Client: A lone histidine sits in a loop of the binding site on Peroxiredoxin-5 from Ditrysia, and I have an 82-residue minibinder for that site.

The target: MLPTRKLILRRTGSLIKQEVIDRGAANVFTRIIRVGETLPDCVLYEDYPTNSIKLPDFLLARNVVIFAVPGAFAPGCSRTHLPGYLSVANRMKSDGVHEIICVSVNDPYVMAAWSEKYHTKGKVRMLADPSGDFVRAIGLGMNIPTLGGYRAKRFSMFTTNSVVKELNIEPDGTGLSCSLASALEYHKYFSKKERPEDDNPNKV

The starting binder: QLPYFSAEQFRQIVQALREGPEAIRAFRDTLKEIAKALAKSDRKEFRSLIRYFYKHGRLSFRRLERLRELYIRLRARQEAAQ

This is the structural model for those sequences.
Amino acid sequence: MLPTRKLILRRTGSLIKQEVIDRGAANVFTRIIRVGETLPDCVLYEDYPTNSIKLPDFLLARNVVIFAVPGAFAPGCSRTHLPGYLSVANRMKSDGVHEIICVSVNDPYVMAAWSEKYHTKGKVRMLADPSGDFVRAIGLGMNIPTLGGYRAKRFSMFTTNSVVKELNIEPDGTGLSCSLASALEYHKYFSKKERPEDDNPNKV
Amino acid sequence: QLPYFSAEQFRQIVQALREGPEAIRAFRDTLKEIAKALAKSDRKEFRSLIRYFYKHGRLSFRRLERLRELYIRLRARQEAAQ
């Protein structure tokens, strides 16, 4: 048994170390996530590296709009994509969206500075994917050397209870078309009874 | 020692609650175990949410938020008991 398990036990020590390192990358055999699938167990960061957001806990029992940008402060992201979601954020939340998040492969300090400049507080939460682990795990990364390497493709997504219900990926990864707030058709995923107005205990 | 309840287990329960009373039947025992694992005040709210579900056939927007908050507190309580 030791010869058979010798490699596994000793190489289970070595292979487990190698496999743990490889599995930590979360990019082995990664494909594009599909509608109907559950988002992966990843961590994003808000404001500071110590403010971790564990996606399974964050997405649980929630209606969440997610959009991703190639980079904070980039012209298309700042002039069009983010402002589009900001302009409809209150309406989306009134319609039953719990959170609207912007994801970018940036560090959380850059995302926080971008959040302050565009006054996103209370409307859109600005979440960093600094290692790119989240966008890689869902197969929606791309290499953009002039932005420093691996970045998110531009996309929009609607999820309920961690499950992808709508996914809109810009064909070239950077365009400003199907991923815009105006193109998201999230209303078809709610019953009227799931709207905040119907559930407000203070409405008498 | 409190039983462990994962995010995936809670996600499946939430899915069953969205589908209706027949789907939640498969989780009847799990719901009882969740209630036992909750602190006394949280247990009362959890039972109130389940009663609301049987009255209305679904959990509403704010009640889904309350259910999630109970889950987060349950996980914190379980981690503190380790």
């Amino acid at each position: 048994m030791l010869p058979t398990r010798k490699l596994i036990l000793r190489r289970t020590g070595s292979l487990i170390k190698q496999e743990v390192i490889d599995r930590g990358a979360a990019n082995v055999f990664t494909r594009i996530i599909r509608v109907g699938e559950t988002l992966p167990d990843c961590v994003l960061y808000e404001d500071y590296p110590t403010n971790s957001i564990k996606l399974p806990d964050f997405l649980l029992a929630r209606n969440v709009v997610i959009f991703a940008v190639p980079g904070a402060f980039a012209p298309g992201c700042s002039r069009t994509h983010l402002p589009g979601y900001l302009s409809v954020a209150n309406r989306m939340k009134s319609d039953g969206v719990h959170e609207i998040i912007c994801v970018s492969v940036n560090d959380p300090y850059v995302m926080a500075a971008w959040s302050e400049k565009y006054h996103t507080k209370g409307k859109v939460r600005m979440l960093a994917d600094p290692s790119g682990d989240f966008v890689r795990a869902i197969g929606l990364g791309m290499n953009i050397p002039t932005l420093g390497g691996y970045r998110a493709k531009r996309f929009s997504m609607f999820t309920t209870n961690s499950v992808v219900k709508e996914l809109n990926i810009e064909p070239d990864g950077t365009g400003l078309s199907c991923s815009l707030a105006s193109a998201l058709e999230y209303h078809k995923y709610f019953s009227k009874k799931e709207r905040p107005e119907d559930d407000n205990p203070n409405k008498v | 020692q409190l039983p462990y309840f994962s995010a995936e287990q809670f996600r499946q329960i939430v899915q069953a609650l969205r589908e209706g009373p027949e789907a939640i039947r498969a989780f009847r025992d799990t719901l009882k175990e969740i209630a036992k694992a909750l602190a006394k005040s949280d247990r009362k709210e959890f039972r109130s949410l389940i009663r609301y579900f049987y009255k209305h056939g679904r959990l509403s927007f704010r009640r889904l938020e309350r259910l999630r908050e109970l889950y987060i507190r349950l996980r914190a309580r379980q981690e503190a008991a380790q």

Consultant: The structures and binding effects we discuss are all computed from models, not measured.

Client: Binder S60 hydrogen-bonds to target D199, and binder R68 to the backbone of target D57. Is S60N+R68K likely to hurt?

Consultant: Yes, predicted binding falls sharply. N60 keeps the bond but loses its packing, K68 bonds to more target backbone, and the pose shifts. That shift may outweigh the added bonds.

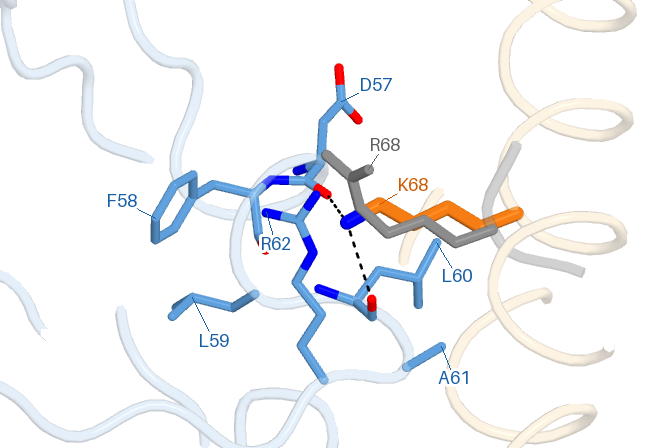
R68K beside target D57, F58 and L60, with the old side chain gray, the new one orange and target residues blue. In every panel, a dashed line is a polar contact in that particular model; only those that persist from model to model count as bonds in the text.

Client: Binder R11 touches target N161 and S162, and binder R62 touches target D199 and P201. What would you expect from R11S+R62W?

Consultant: Expect weaker binding. S11 gains a hydrogen bond to target N161, and W62 reaches target P196. Perhaps neither makes up for the packing R11 provides.

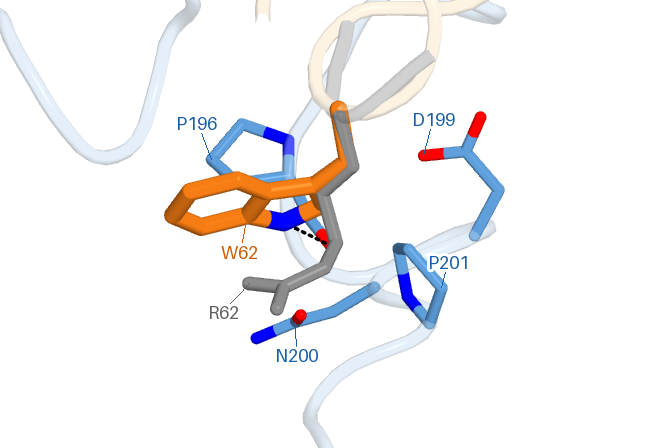
R62W beside target P196, D199 and P201.

Client: Binder R62 meets target D199 and P201, while binder R68 meets target D57 and R62. Would R62S+R68Y bind less well than the running best?

Consultant: Yes, less well, by prediction. Y68 hydrogen-bonds to target R62 but drops the D57 backbone bond, and S62 loses target P201. Either loss could matter.

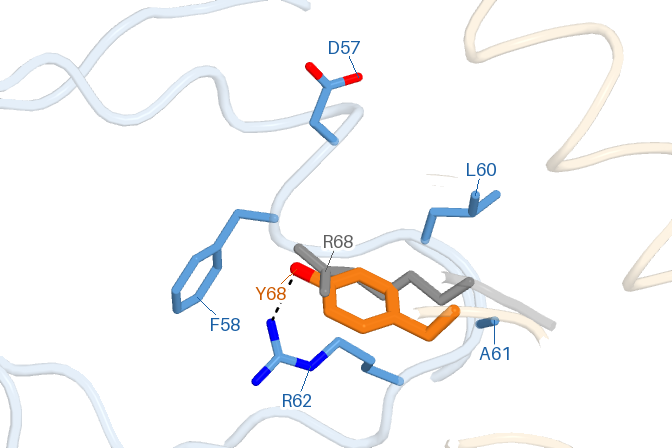
R68Y beside target D57 and R62.

Client: In the binder's first helix, A7 touches target P56, and Q12 has no steady contact. Does A7L+Q12K raise, lower or preserve binding?

Consultant: It raises predicted binding and becomes the running best. L7 spans target P56 and L60. A side chain larger than alanine probably fills this nonpolar patch better, though K12 may contribute.

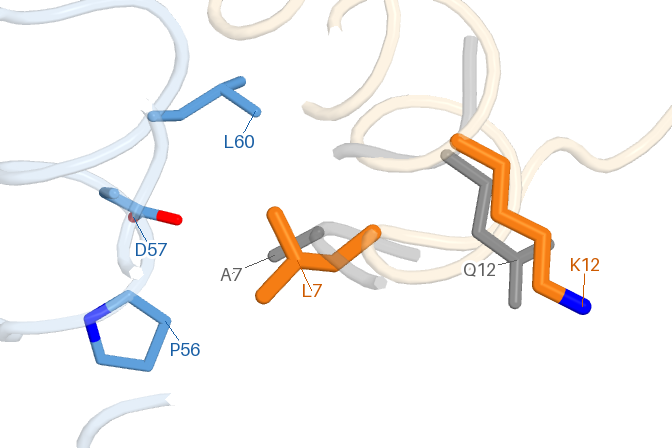
A7L+Q12K with target P56, D57 and L60.

Client: Binder R18 forms a salt bridge with target E194, and binder E65 with target R62. Summarise the consequence of R18A+E65M.

Consultant: Greatly reduced binding in the model. Both bridges go, M65 lies against target A61, R62 and H98, and the pose moves. Leaving target R62 without its acidic partner is one plausible cause.

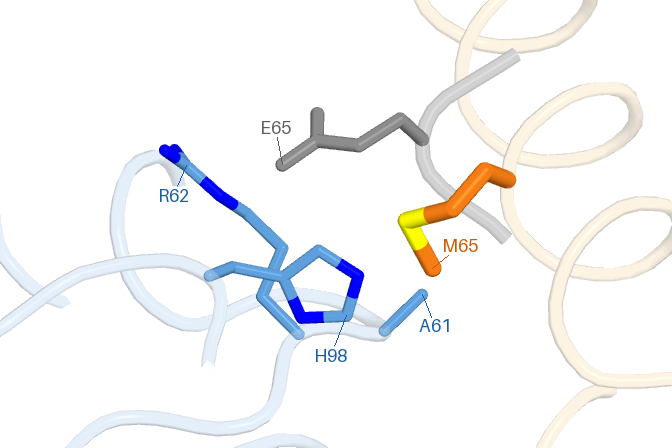
E65M beside target A61, R62 and H98.

Client: Binder S60 bonds to target D199, and binder E65 contacts target R62 and H98. Could you tell me whether S60N+E65Q hurts?

Consultant: Yes, it is predicted to hurt badly. N60 loses its bond, while Q65 trades the salt bridge for hydrogen bonds to target A61 and H98. A neutral amide may be a poor substitute for the charge, although the swaps can't be separated.

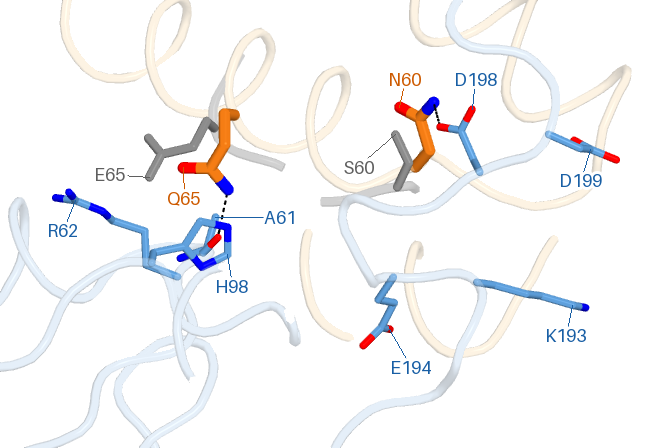
S60N+E65Q with target A61, R62, H98 and D199.

Client: Binder F61 nestles between target G96 to H98 and E194 to P196, and binder E65 pairs with target R62. What should I expect from F61M+E65S?

Consultant: Expect much weaker binding. The pose changes, M61 lands on target A61, R62 and T160, and S65 hardly reaches the target. Losing both the salt bridge and position 61's backbone bond to target H98 may unseat this helix.

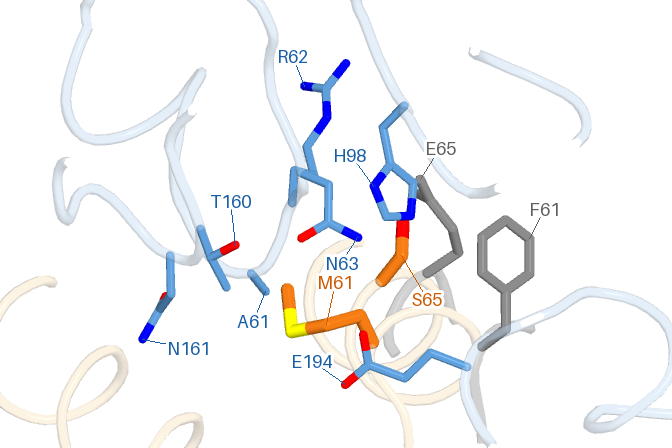
F61M+E65S near target A61, R62, H98 and T160, with the old binder laid onto the new pose.

Client: Binder V14 rests on target A61 and N161, and the backbone of binder H56 bonds to target K193. Would V14N+H56E bind less well?

Consultant: Yes, it is modelled as weaker. N14 hydrogen-bonds to target N161, and E56 only grazes target K193. Position 14 may prefer nonpolar packing, or the lost backbone bond may count.

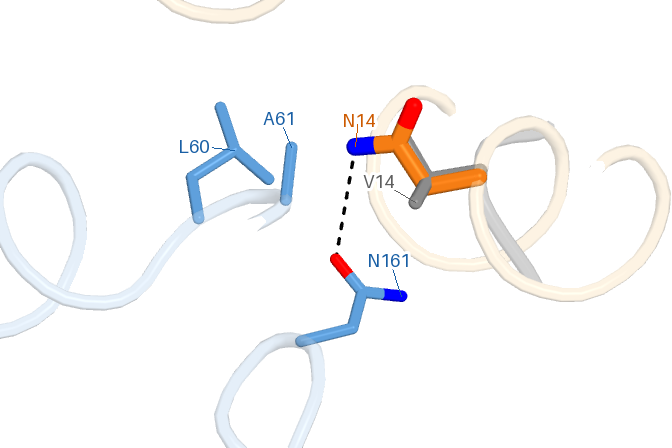
V14N beside target L60, A61 and N161.

Client: Binder R18 bonds to target N63 and E194, and binder F61 lies between the target's H98 and R195 loops. Does R18M+F61P raise, lower or preserve binding?

Consultant: It raises computed binding, so this mutant is now the running best. M18 settles on target T160 and N161, while P61 keeps target G96 and the backbone bond to H98. Methionine may pack usefully, and proline may steady the start of the fourth helix, but neither earns the credit alone.

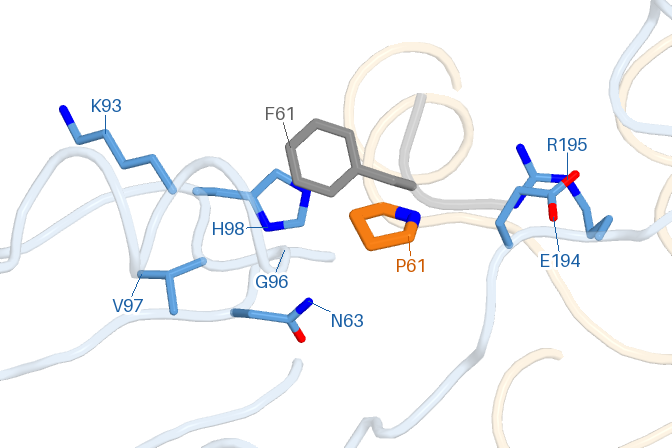
F61P beside target G96, H98, E194 and R195.

Client: Binder R62 now forms a salt bridge with target D199, and binder L64 touches target H98. Sum up the effect of R62K+L64F.

Consultant: Reduced binding is predicted. F64 moves to target A61, and neither K62 nor binder R63 bridges to target D199. Losing both bridges to that acid is a likely cost.

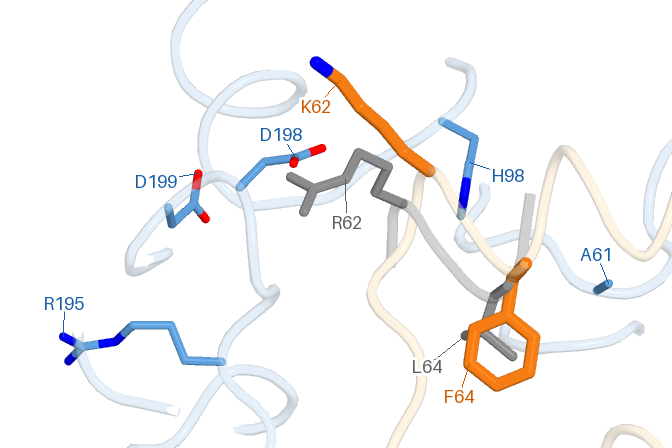
R62K+L64F with target A61, H98 and D199.

Client: Binder R58 leans on target K192, and binder L64 on target H98. Is R58Y+L64F likely to hurt?

Consultant: No, predicted binding stays about the same, and the running best stands. Y58 has no steady contact, and F64 meets target A61. Binder R62 loses its bridge to target D199, but binder R63's may suffice.

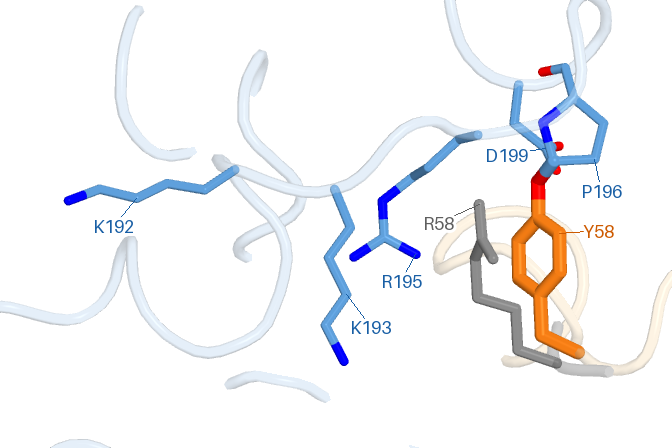
R58Y near target K192, K193 and R195.

Client: Binder V14 contacts target A61 and N161, and binder R68 contacts target D57, L60 and R62. What would you expect of V14F+R68W?

Consultant: Expect far weaker binding. No reliable pose emerges, so contacts can't explain it. One or both rings may simply be too bulky.

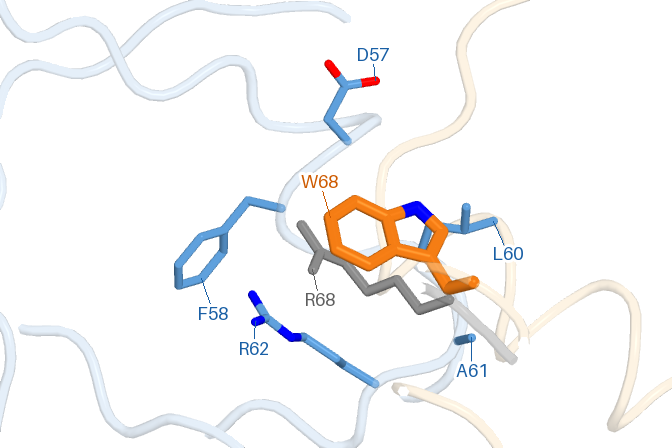
R68W near target D57, L60 and R62, with the mutant laid onto the earlier design's pose.

Client: Binder L7 covers target P56 and L60, and binder R58 touches target K192. Would L7T+R58Y bind less well than the running best?

Consultant: No, about as well in the model, and it isn't kept. T7 holds both contacts and bonds to target D57, while Y58 bonds to target D198. These gains may offset binder R62's lost salt bridge.

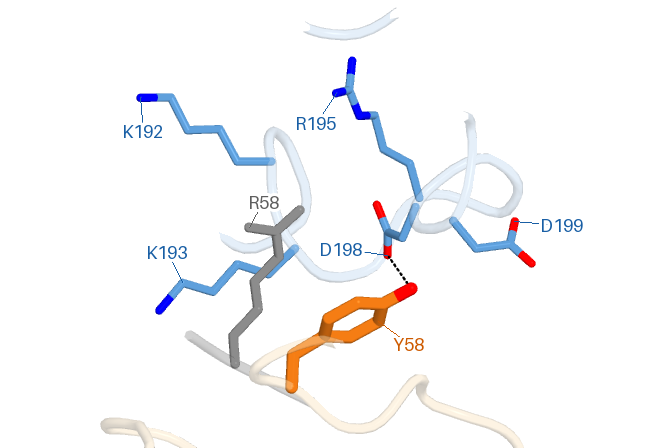
R58Y beside target K192, K193 and D198.

Client: Consider L7T+L64F, where binder L7 touches target P56 and L60, and binder L64 touches target H98. Does it raise, lower or preserve binding?

Consultant: It preserves predicted binding, leaving the running best in place. T7 keeps only target P56, F64 just brushes target A61, and binder Q15 gains a bond to target N161. Both swapped positions seem fairly tolerant.

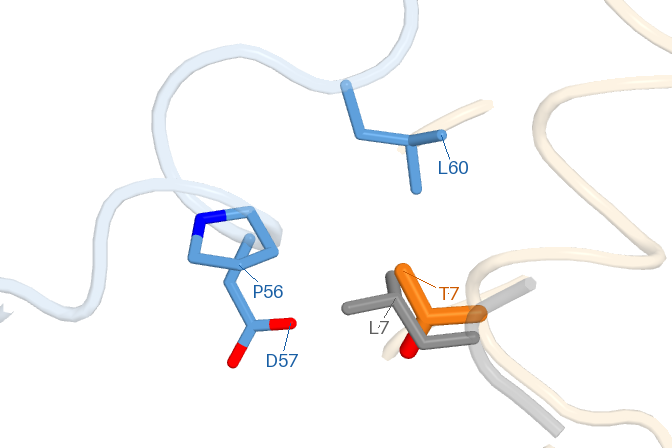
L7T beside target P56, D57 and L60.

Client: Binder Q15 skims target N161 and V163, and binder P61 contacts target G96 and H98. Summarise the consequence of Q15S+P61T.

Consultant: Reduced binding, as computed. S15 stays marginal, and T61 adds hydrogen bonds to target E194, so the contacts don't account for the drop. Proline's rigidity may be what is missing.

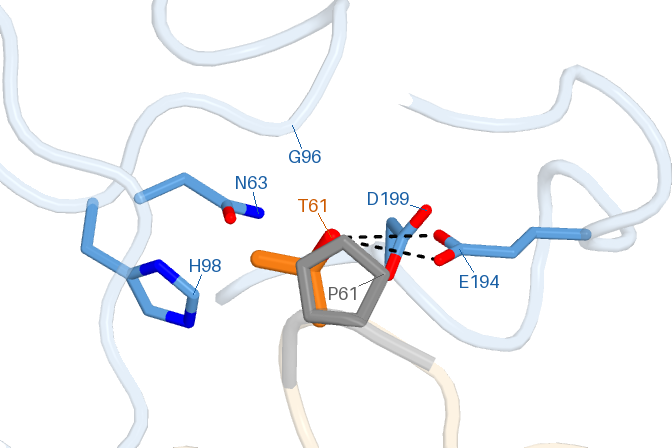
P61T beside target G96, H98 and E194.

Client: Binder R62 pairs with target D199, while binder I72 has no lasting contact. Is R62K+I72L likely to hurt?

Consultant: No, modelled binding is about the same, and neither swap is carried forward. K62 scarcely reaches target D199, and L72 stays out of contact. Again, binder R63's bridge may be enough.

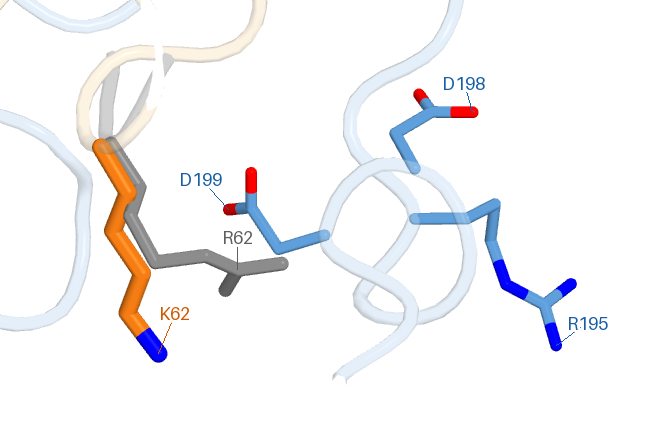
R62K near target R195, D198 and D199.

Client: Binder F10 sits against target L60, and binder H56 now has no steady partner. What would you expect from F10L+H56N?

Consultant: Expect much weaker binding. Neither new residue holds a contact, binder L7 slips off target L60, and binder R62 loses its bridge. Leucine probably lacks the ring's reach, though an effect of N56 can't be excluded.

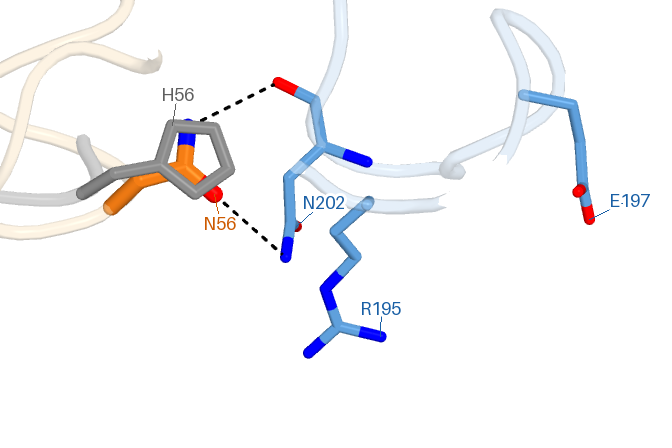
H56N with target R195, E197 and N202.

Client: Binder V14 lies on target A61 and N161, and binder R58 on target K192. Would V14D+R58D bind less well?

Consultant: Yes, far less well by prediction, although D14 hydrogen-bonds to target N161 and D58 forms a salt bridge with target R195. The contacts alone don't explain that. Partly burying a charge at position 14 may cost more than those bonds return.

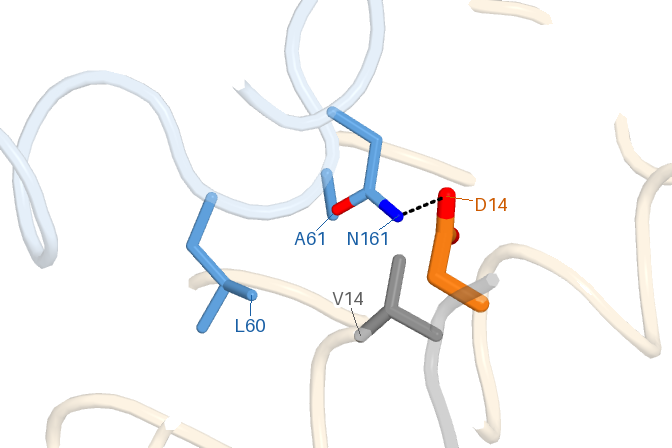
V14D beside target L60, A61 and N161.

Client: Which design is best overall?

Consultant: The one carrying A7L+Q12K+R18M+F61P. It is predicted to bind far better than the start, with a confidently modelled interface.

Its sequence: QLPYFSLEQFRKIVQALMEGPEAIRAFRDTLKEIAKALAKSDRKEFRSLIRYFYKHGRLSPRRLERLRELYIRLRARQEAAQ

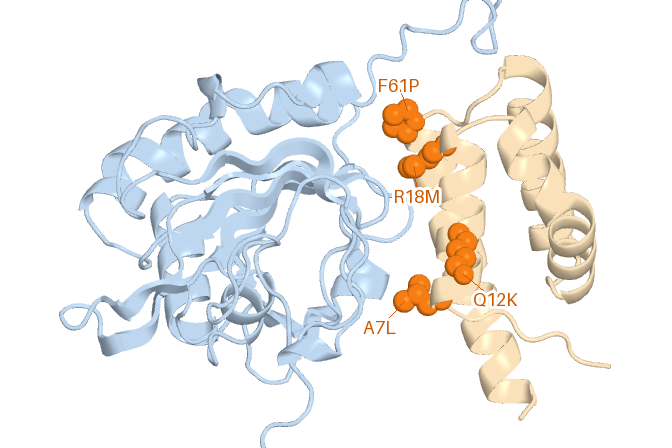
The final complex, with the target pale blue, the binder pale orange and side chains that differ from the start as orange spheres.

Client: So what does this target want from a binder?

Consultant: Every mutant pairs two swaps, so preferences at single positions are inferences. On the binder's first helix, the predictions favor a mostly nonpolar face: leucine or threonine at 7 on target P56, phenylalanine at 10 on target L60, a compact valine at 14 on target A61, and methionine at 18 on target T160 and N161. Binder R11 adds hydrogen bonds to target N161 and S162.

Around the fourth helix, they favor serine at 60 and proline at 61, the latter beside target G96 and H98. Charged residues follow: arginines at 62 and 63 with at least one bridging to target D199, glutamate at 65 for target R62, and arginine at 68 for the backbone of target D57. Binder positions 58, 64 and 72 appear more forgiving.

The predictions disfavor mutants that shrink binder F10, put polar or bulky side chains at 14, neutralise binder E65 or replace binder R68, even when new hydrogen bonds appear.